# Shaping a minibinder for a TfoX domain protein

The target is a bacterial TfoX N-terminal domain-containing protein.

Target sequence: MPNIEAVWARIQEHESEEFHQIRGKAFHYGMFGGSIALSTTNQQIAKSDFEKALERVPLRNTVPVQDLRGPSYIYAILMDKRIRQNDW

Starting binder sequence: NLISEKELEKEAKKLEKELKKMKSTKGIEEVFRNFFKENGISEEIFELFMELQGPKIESVKDALEIAENLLPDFILYYQKKFQ

Structure prediction before any mutation:
């Protein structure tokens, strides 16, 4: 199980690439300080939010992360093959 | 007794259309409350939903994203858990 630093590096590597929310809506993100900025909303998601979510992978749906900021985006990113890389 | 995933998807699209007509966040809680009530989802489940998501709703767009991406998973999970 990779730590948050390894996972954050993967997230950085795929900046500006197309991802899809659970219902199929496309989005992309950019790195913004210690957070990501999202193409579809003014919300930002901190590295610490991803760290908390990483403790809960694999995610079967959005419910396990609905207590966090941007849960539909956290789900879409962490469960994408480019990010999870078979590690969860 | 429990709403099916297919029926919930259909009803959630109606909710999204209703939200799209709103000019401000005024009345968004009532719109969600009526949605739960009309679909037979208990008040306890509605109150949990609003506790988790209500503080995050700062615009109609926020409510739309919640309704589209989070609400179906939430209802499907909690209706079974509280059965």
């Amino acid at each position: 199980m990779p730590n948050i630093e390894a996972v954050w590096a993967r997230i950085q590597e795929h900046e500006s690439e197309e991802f899809h929310q659970i219902r199929g809506k496309a989005f992309h993100y950019g790195m913004f300080g210690g957070s990501i900025a999202l193409s579809t909303t003014n919300q930002q998601i901190a590295k610490s939010d991803f760290e908390k979510a990483l403790e809960r992978v694999p995610l079967r749906n959005t419910v396990p992360v609905q207590d966090l900021r941007g849960p539909s985006y956290i789900y879409a990113i962490l469960m994408d093959k480019r990010i999870r890389q078979n590690d969860w | 007794n429990l709403i099916s995933e297919k029926e919930l998807e259909k009803e959630a699209k109606k909710l999204e259309k209703e939200l799209k007509k709103m000019k401000s966040t005024k009345g968004i809680e009532e719109v969600f409350r009526n949605f739960f009530k009309e679909n037979g989802i208990s008040e306890e489940i509605f109150e949990l939903f609003m506790e988790l998501q209500g503080p995050k709703i700062e615009s109609v767009k926020d409510a739309l994203e919640i309704a589209e991406n989070l609400l179906p998973d939430f209802i499907l999970y909690y209706q079974k858990k509280f059965q």

All structures here are computed, and effects on binding are judged from those predictions rather than measured.

## Along the binder's fourth helix

What happens with L to D at position 70, in the binder's fourth helix? By the model, the mutant is more likely to bind, and it becomes the working design. The leucine lies against target T62, Q66, P71 and S72. Aspartate gives up P71 and S72, keeps the packing and backbone hydrogen bond with Q66, and forms a hydrogen bond to T62. Nearby, binder F74 meets target Q66, while binder D73 loses its hydrogen bonds to target T62. A short polar group seems to suit the threonine's surroundings better than a hydrocarbon does.

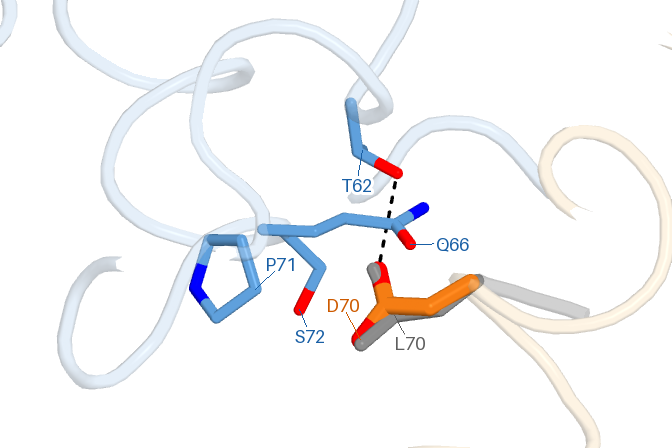
L to D at position 70, with the old side chain gray, the new one orange, and target T62, Q66, P71 and S72 blue. Throughout, dashed lines are the polar contacts of just the one model drawn; the text goes by what most predictions agree on, which may be fewer bonds.

How does the same helix take E to M at position 65? Binding becomes far less likely in the model, so E65 stays. The glutamate hydrogen bonds to target Y73, whereas the methionine version cannot be placed reliably on the target. Methionine has similar reach but is a poor hydrogen bond acceptor, which may account for the loss.

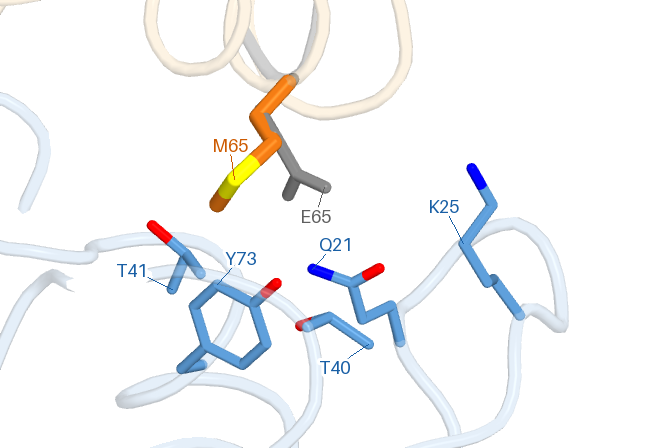
E to M at position 65, with target Q21, K25, T40, T41 and Y73.

Would a smaller polar side chain serve, with N to S at position 69? This mutant is predicted to be much less likely to bind and is set aside. The asparagine rests against target Q21 and S72, and with serine no dependable arrangement of the complex emerges. Serine may be too short to reach across this patch.

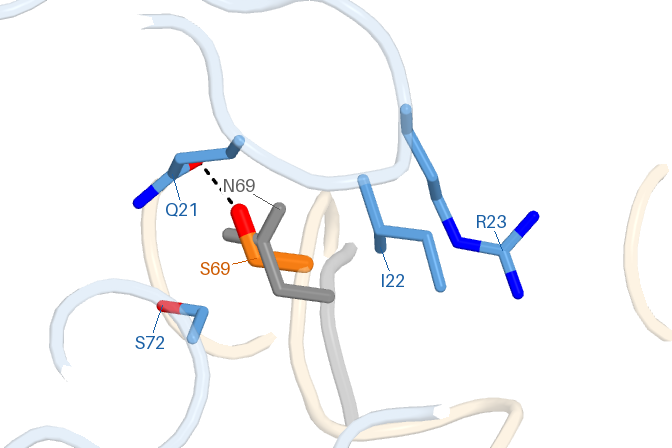
N to S at position 69, with target Q21, I22, R23 and S72.

What about D to M at position 73, a turn further along? The model makes this design far less likely to bind, and D73 is retained. In the working design the aspartate simply sits against target N61, yet replacing it leaves the binder's placement uncertain. That modest contact does not explain so large an effect.

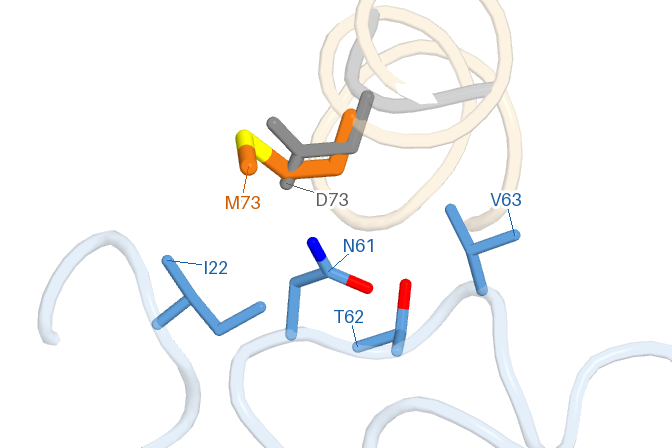
D to M at position 73, with target I22, N61, T62 and V63.

## The binder's first helix

What follows from E to G at position 16, in the first helix? The predicted chance of binding falls sharply, so the mutation is dropped. Glutamate forms a salt bridge with target R23, while glycine has no lasting contact. Binder E9 and D73 pair with that arginine instead, and binder D62 loses a hydrogen bond to target Q43. The replacement salt bridges apparently do not compensate. Glycine's flexibility could also weaken the helix itself.

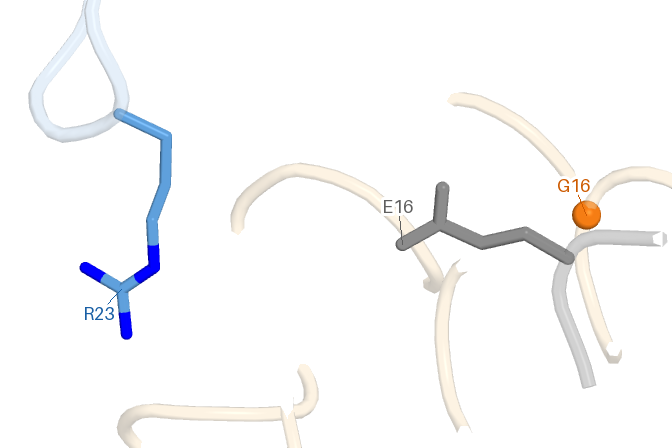
E to G at position 16, with target R23.

## Around target T62, V63 and Q66

Can another small polar residue do the job, with D to S at position 70? By the model, the serine version is less likely to bind, and aspartate remains. The backbone hydrogen bond to target Q66 survives, but the packing there and the hydrogen bond to target T62 disappear. Binder E65 also loses its bond to target Y73, although new salt bridges form elsewhere. This suggests that aspartate contributes something specific, probably its bond to the threonine.

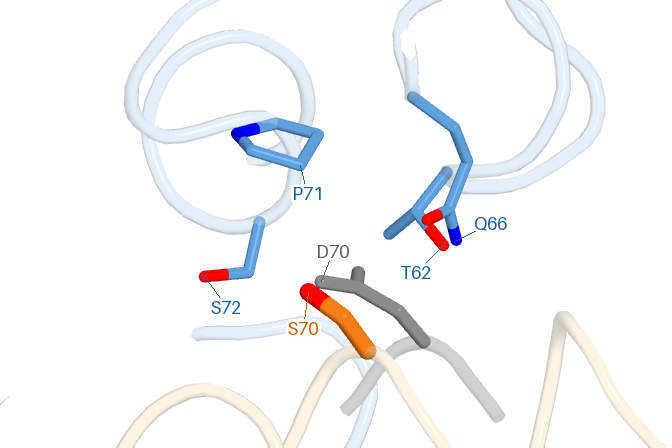
D to S at position 70, with target T62, Q66, P71 and S72.

Suppose one step combines K to Q at position 56, in the third helix, with Y to F at position 77, in the fourth? The pair leaves the design far less likely to bind in the model, and neither is kept. Binder K56 donates hydrogen bonds to the backbone of target Q66 and L68, and binder Y77 leans on target V63. The double mutant has no trustworthy bound structure. Losing lysine's long reach to those backbone carbonyls is a plausible cause, but the two mutations cannot be separated here.

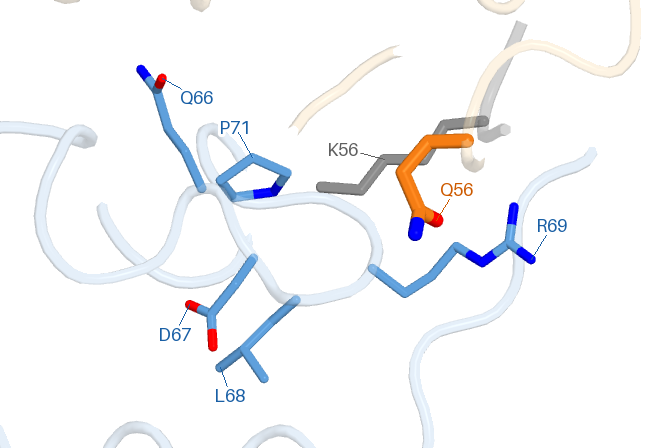
K to Q at position 56, with target Q66, D67, L68, R69 and P71.

And what of Y to E at position 77, on its own? The prediction is a design more likely to bind, so E77 joins D70 in the working design. Glutamate preserves the tyrosine's contact with target V63 and adds a salt bridge to target R60 and a hydrogen bond to target N61. The aromatic ring appears dispensable, perhaps because glutamate's carbon stem can supply the packing while its charged tip reaches polar partners.

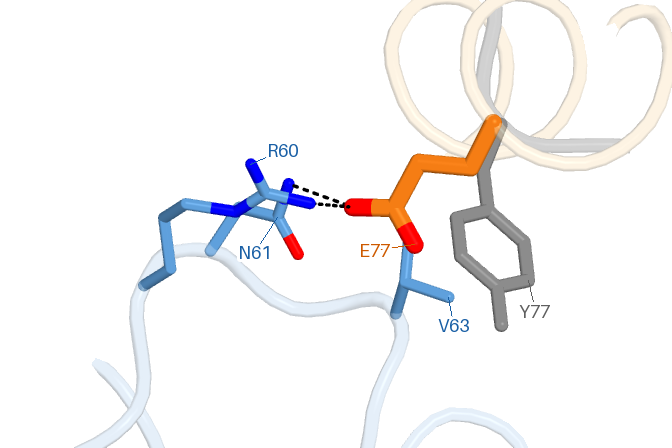
Y to E at position 77, with target R60, N61 and V63.

## The middle of the fourth helix

What does a charge do when shape hardly changes, as in N to D at position 69? It makes binding much less likely, by the model, and the working design is unchanged. Asparagine fits against target Q21, I22 and S72, whereas aspartate forms a salt bridge with target K25 instead. Meanwhile binder E65 loses contact with target Y73, and binder K61 loses its hydrogen bond to the backbone of target T40. The new charge pair seems to come at the expense of the surrounding fit.

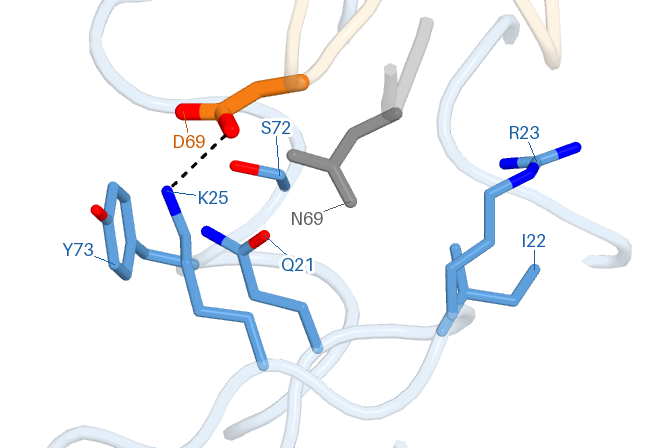
N to D at position 69, with target Q21, I22, R23, K25, S72 and Y73.

How does D to T at position 73 fare? The model finds it far less likely to bind, so it is discarded. Aspartate touches target N61, but the threonine mutant yields no reliable complex to compare. Since both a long nonpolar residue and a small polar one do poorly here, the negative charge may be what matters.

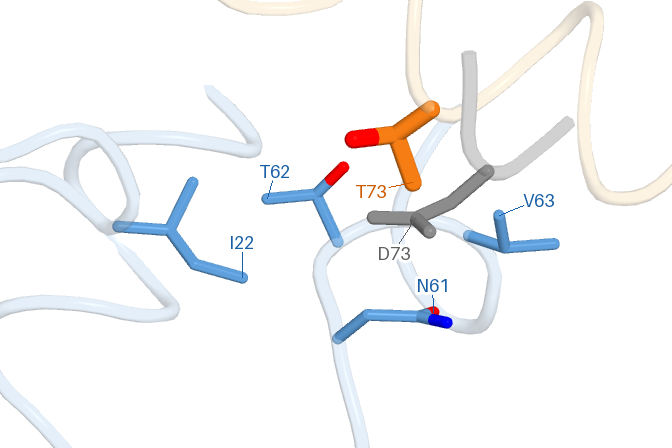
D to T at position 73, with target I22, N61, T62 and V63.

What if a charge is reversed, with E to K at position 65? Binding is predicted to be far less likely, and glutamate keeps its place. Binder E65 both hydrogen bonds to target Y73 and lies against it, while the lysine version finds no convincing position on the target. Lysine's charged amine cannot accept a hydrogen bond. Together with the methionine result, this suggests that the tyrosine's hydroxyl needs a good acceptor opposite it.

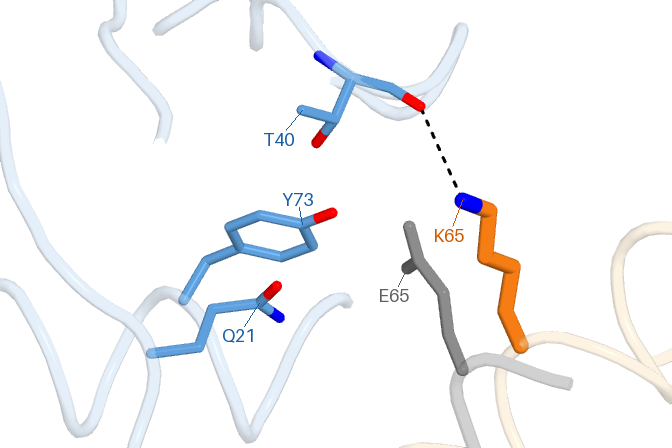
E to K at position 65, with target Q21, T40 and Y73.

Does length make a difference, with N to Q at position 69? The longer amide is more likely to bind, according to the model, and Q69 enters the working design. Like asparagine, it contacts target Q21 and S72, but it also lies along target R23 and hydrogen bonds to the backbone of target I22 and R23. Elsewhere, binder D73 gains a salt bridge to that arginine, and binder Q53 a hydrogen bond to target Q66. The extra methylene probably brings the amide within reach of the target's main chain without adding charge.

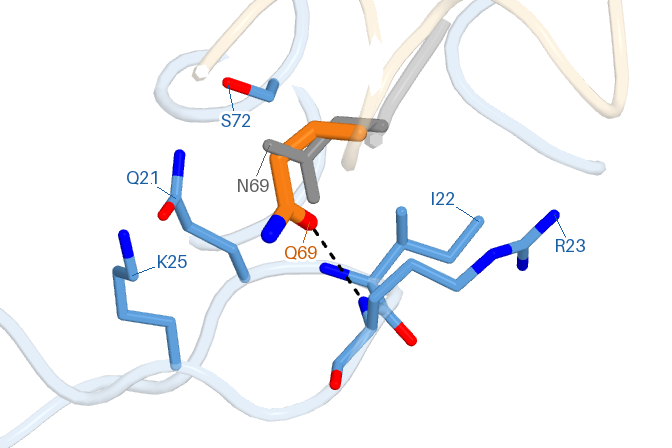
N to Q at position 69, with target Q21, I22, R23, K25 and S72.

What comes of P to Y at position 72, within the same helix? By the model, the design is about as likely to bind as before, so proline stays. Either residue only grazes target R23, although the mutant gains a hydrogen bond from the backbone of binder K56 to target Q43. Tolerance of such different side chains suggests a position at the margin of the interface.

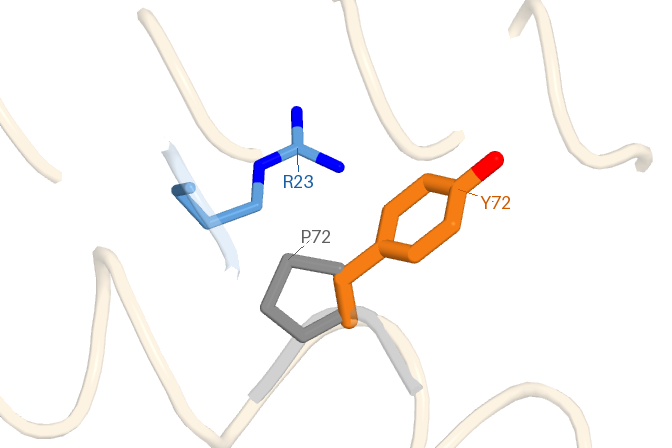
P to Y at position 72, with target R23.

How do Q to E at position 69 and D to E at position 70 work together? The resulting design is far less likely to bind in the prediction, and both mutations are left behind. Binder E69 packs much as glutamine does and still bonds to the backbone of target R23, but no longer to that of target I22. Binder E70 keeps its backbone bond to target Q66 and reaches target P71, but loses the bond to target T62. Removing the amide's hydrogen bond donor, overshooting the threonine or crowding negative charges could each contribute, and this step cannot distinguish them.

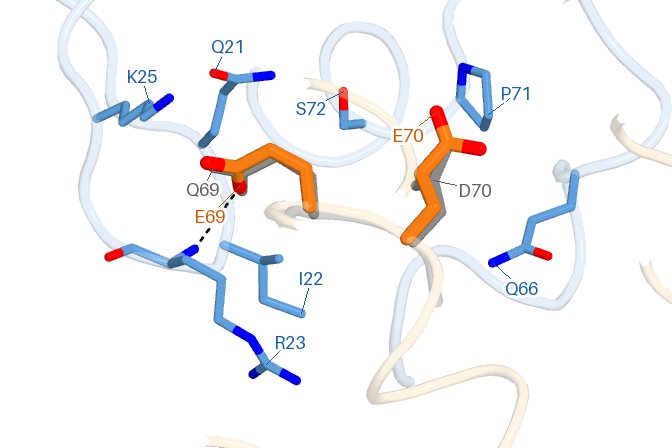
Q to E at position 69 and D to E at position 70, with target Q21, I22, R23, K25, Q66, P71 and S72.

What if P to Y at position 72 comes with D to V at position 73? The modelled likelihood of binding drops steeply, and the working design stands. The tyrosine now settles against target R23, which proline only brushes. Valine keeps aspartate's contact with target N61 and adds target V63, but cannot form its salt bridge to the arginine. Because the tyrosine alone makes little difference, valine is the likely cause, in keeping with the other uncharged replacements at position 73.

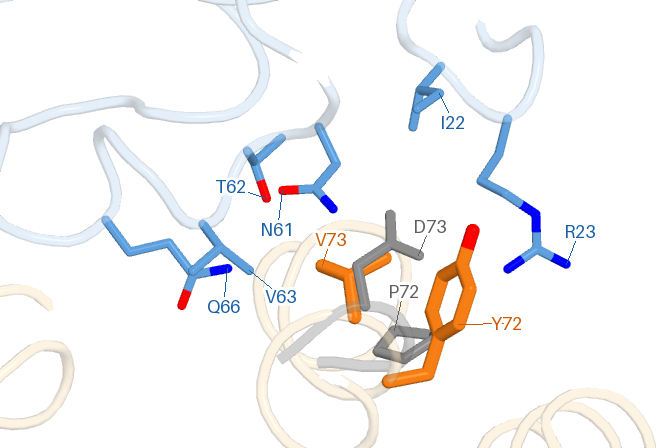
D to V at position 73 and P to Y at position 72, with target I22, R23, N61, T62, V63 and Q66.

## Where the third and fourth helices meet target Q66

What is the effect of Q to H at position 53, in the third helix, together with F to L at position 74, in the fourth? The model judges this design more likely to bind, and both mutations are carried forward. Histidine keeps glutamine's hydrogen bond to target Q66 and also presses against that residue. Leucine makes firmer contact there than phenylalanine, which only skims target V63 and Q66. Binder L52 closes in as well, while binder E77 loses its hydrogen bond to target N61. A snugger fit around target Q66 may explain the gain, though neither mutation can be credited alone.

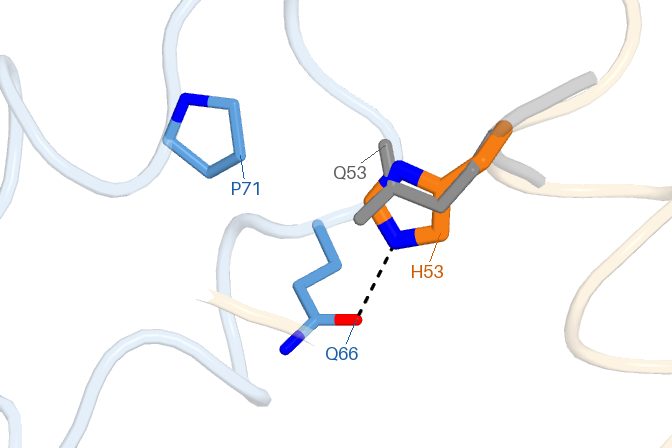
Q to H at position 53, with target Q66 and P71.

## The interface as a whole

The best design overall carries H53, Q69, D70, L74 and E77, and by the model it is far more likely to bind than the starting binder.

Final binder sequence: NLISEKELEKEAKKLEKELKKMKSTKGIEEVFRNFFKENGISEEIFELFMELHGPKIESVKDALEIAEQDLPDLILEYQKKFQ

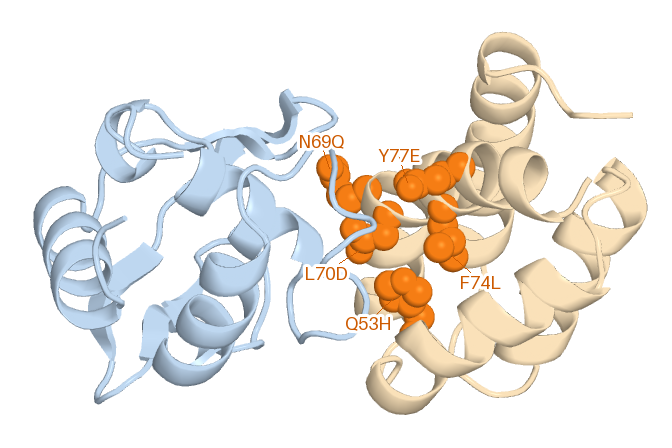
The final complex, with the target pale blue, the binder pale orange, and side chains that differ from the start as orange spheres.

The predictions favor a largely polar fourth helix with closely matched side chain lengths. On the binder, that means glutamate at 65 to hydrogen bond with target Y73, a long neutral amide at 69 to reach the backbone of target R23, and aspartate at 70 for target T62. They also favor acids at 16, 73 and 77, although the salt bridges these make along the way are not evident in the final complex.

Around target Q66, the favored binder combines packing from L52, H53 and L74 with hydrogen bonds from H53, K56 and the backbone of D70. Further along the interface, binder K61 bonds to the backbone of target T40, and binder E68 pairs with target K25.

The predictions disfavor glycine at binder position 16, replacing the acid at 65 or 73, shrinking or acidifying the amide at 69, and trading the aspartate at 70 for serine. They tend to reward extra packing or a new salt bridge when the hydrogen bonds to target T62, Q66 and Y73 stay in place.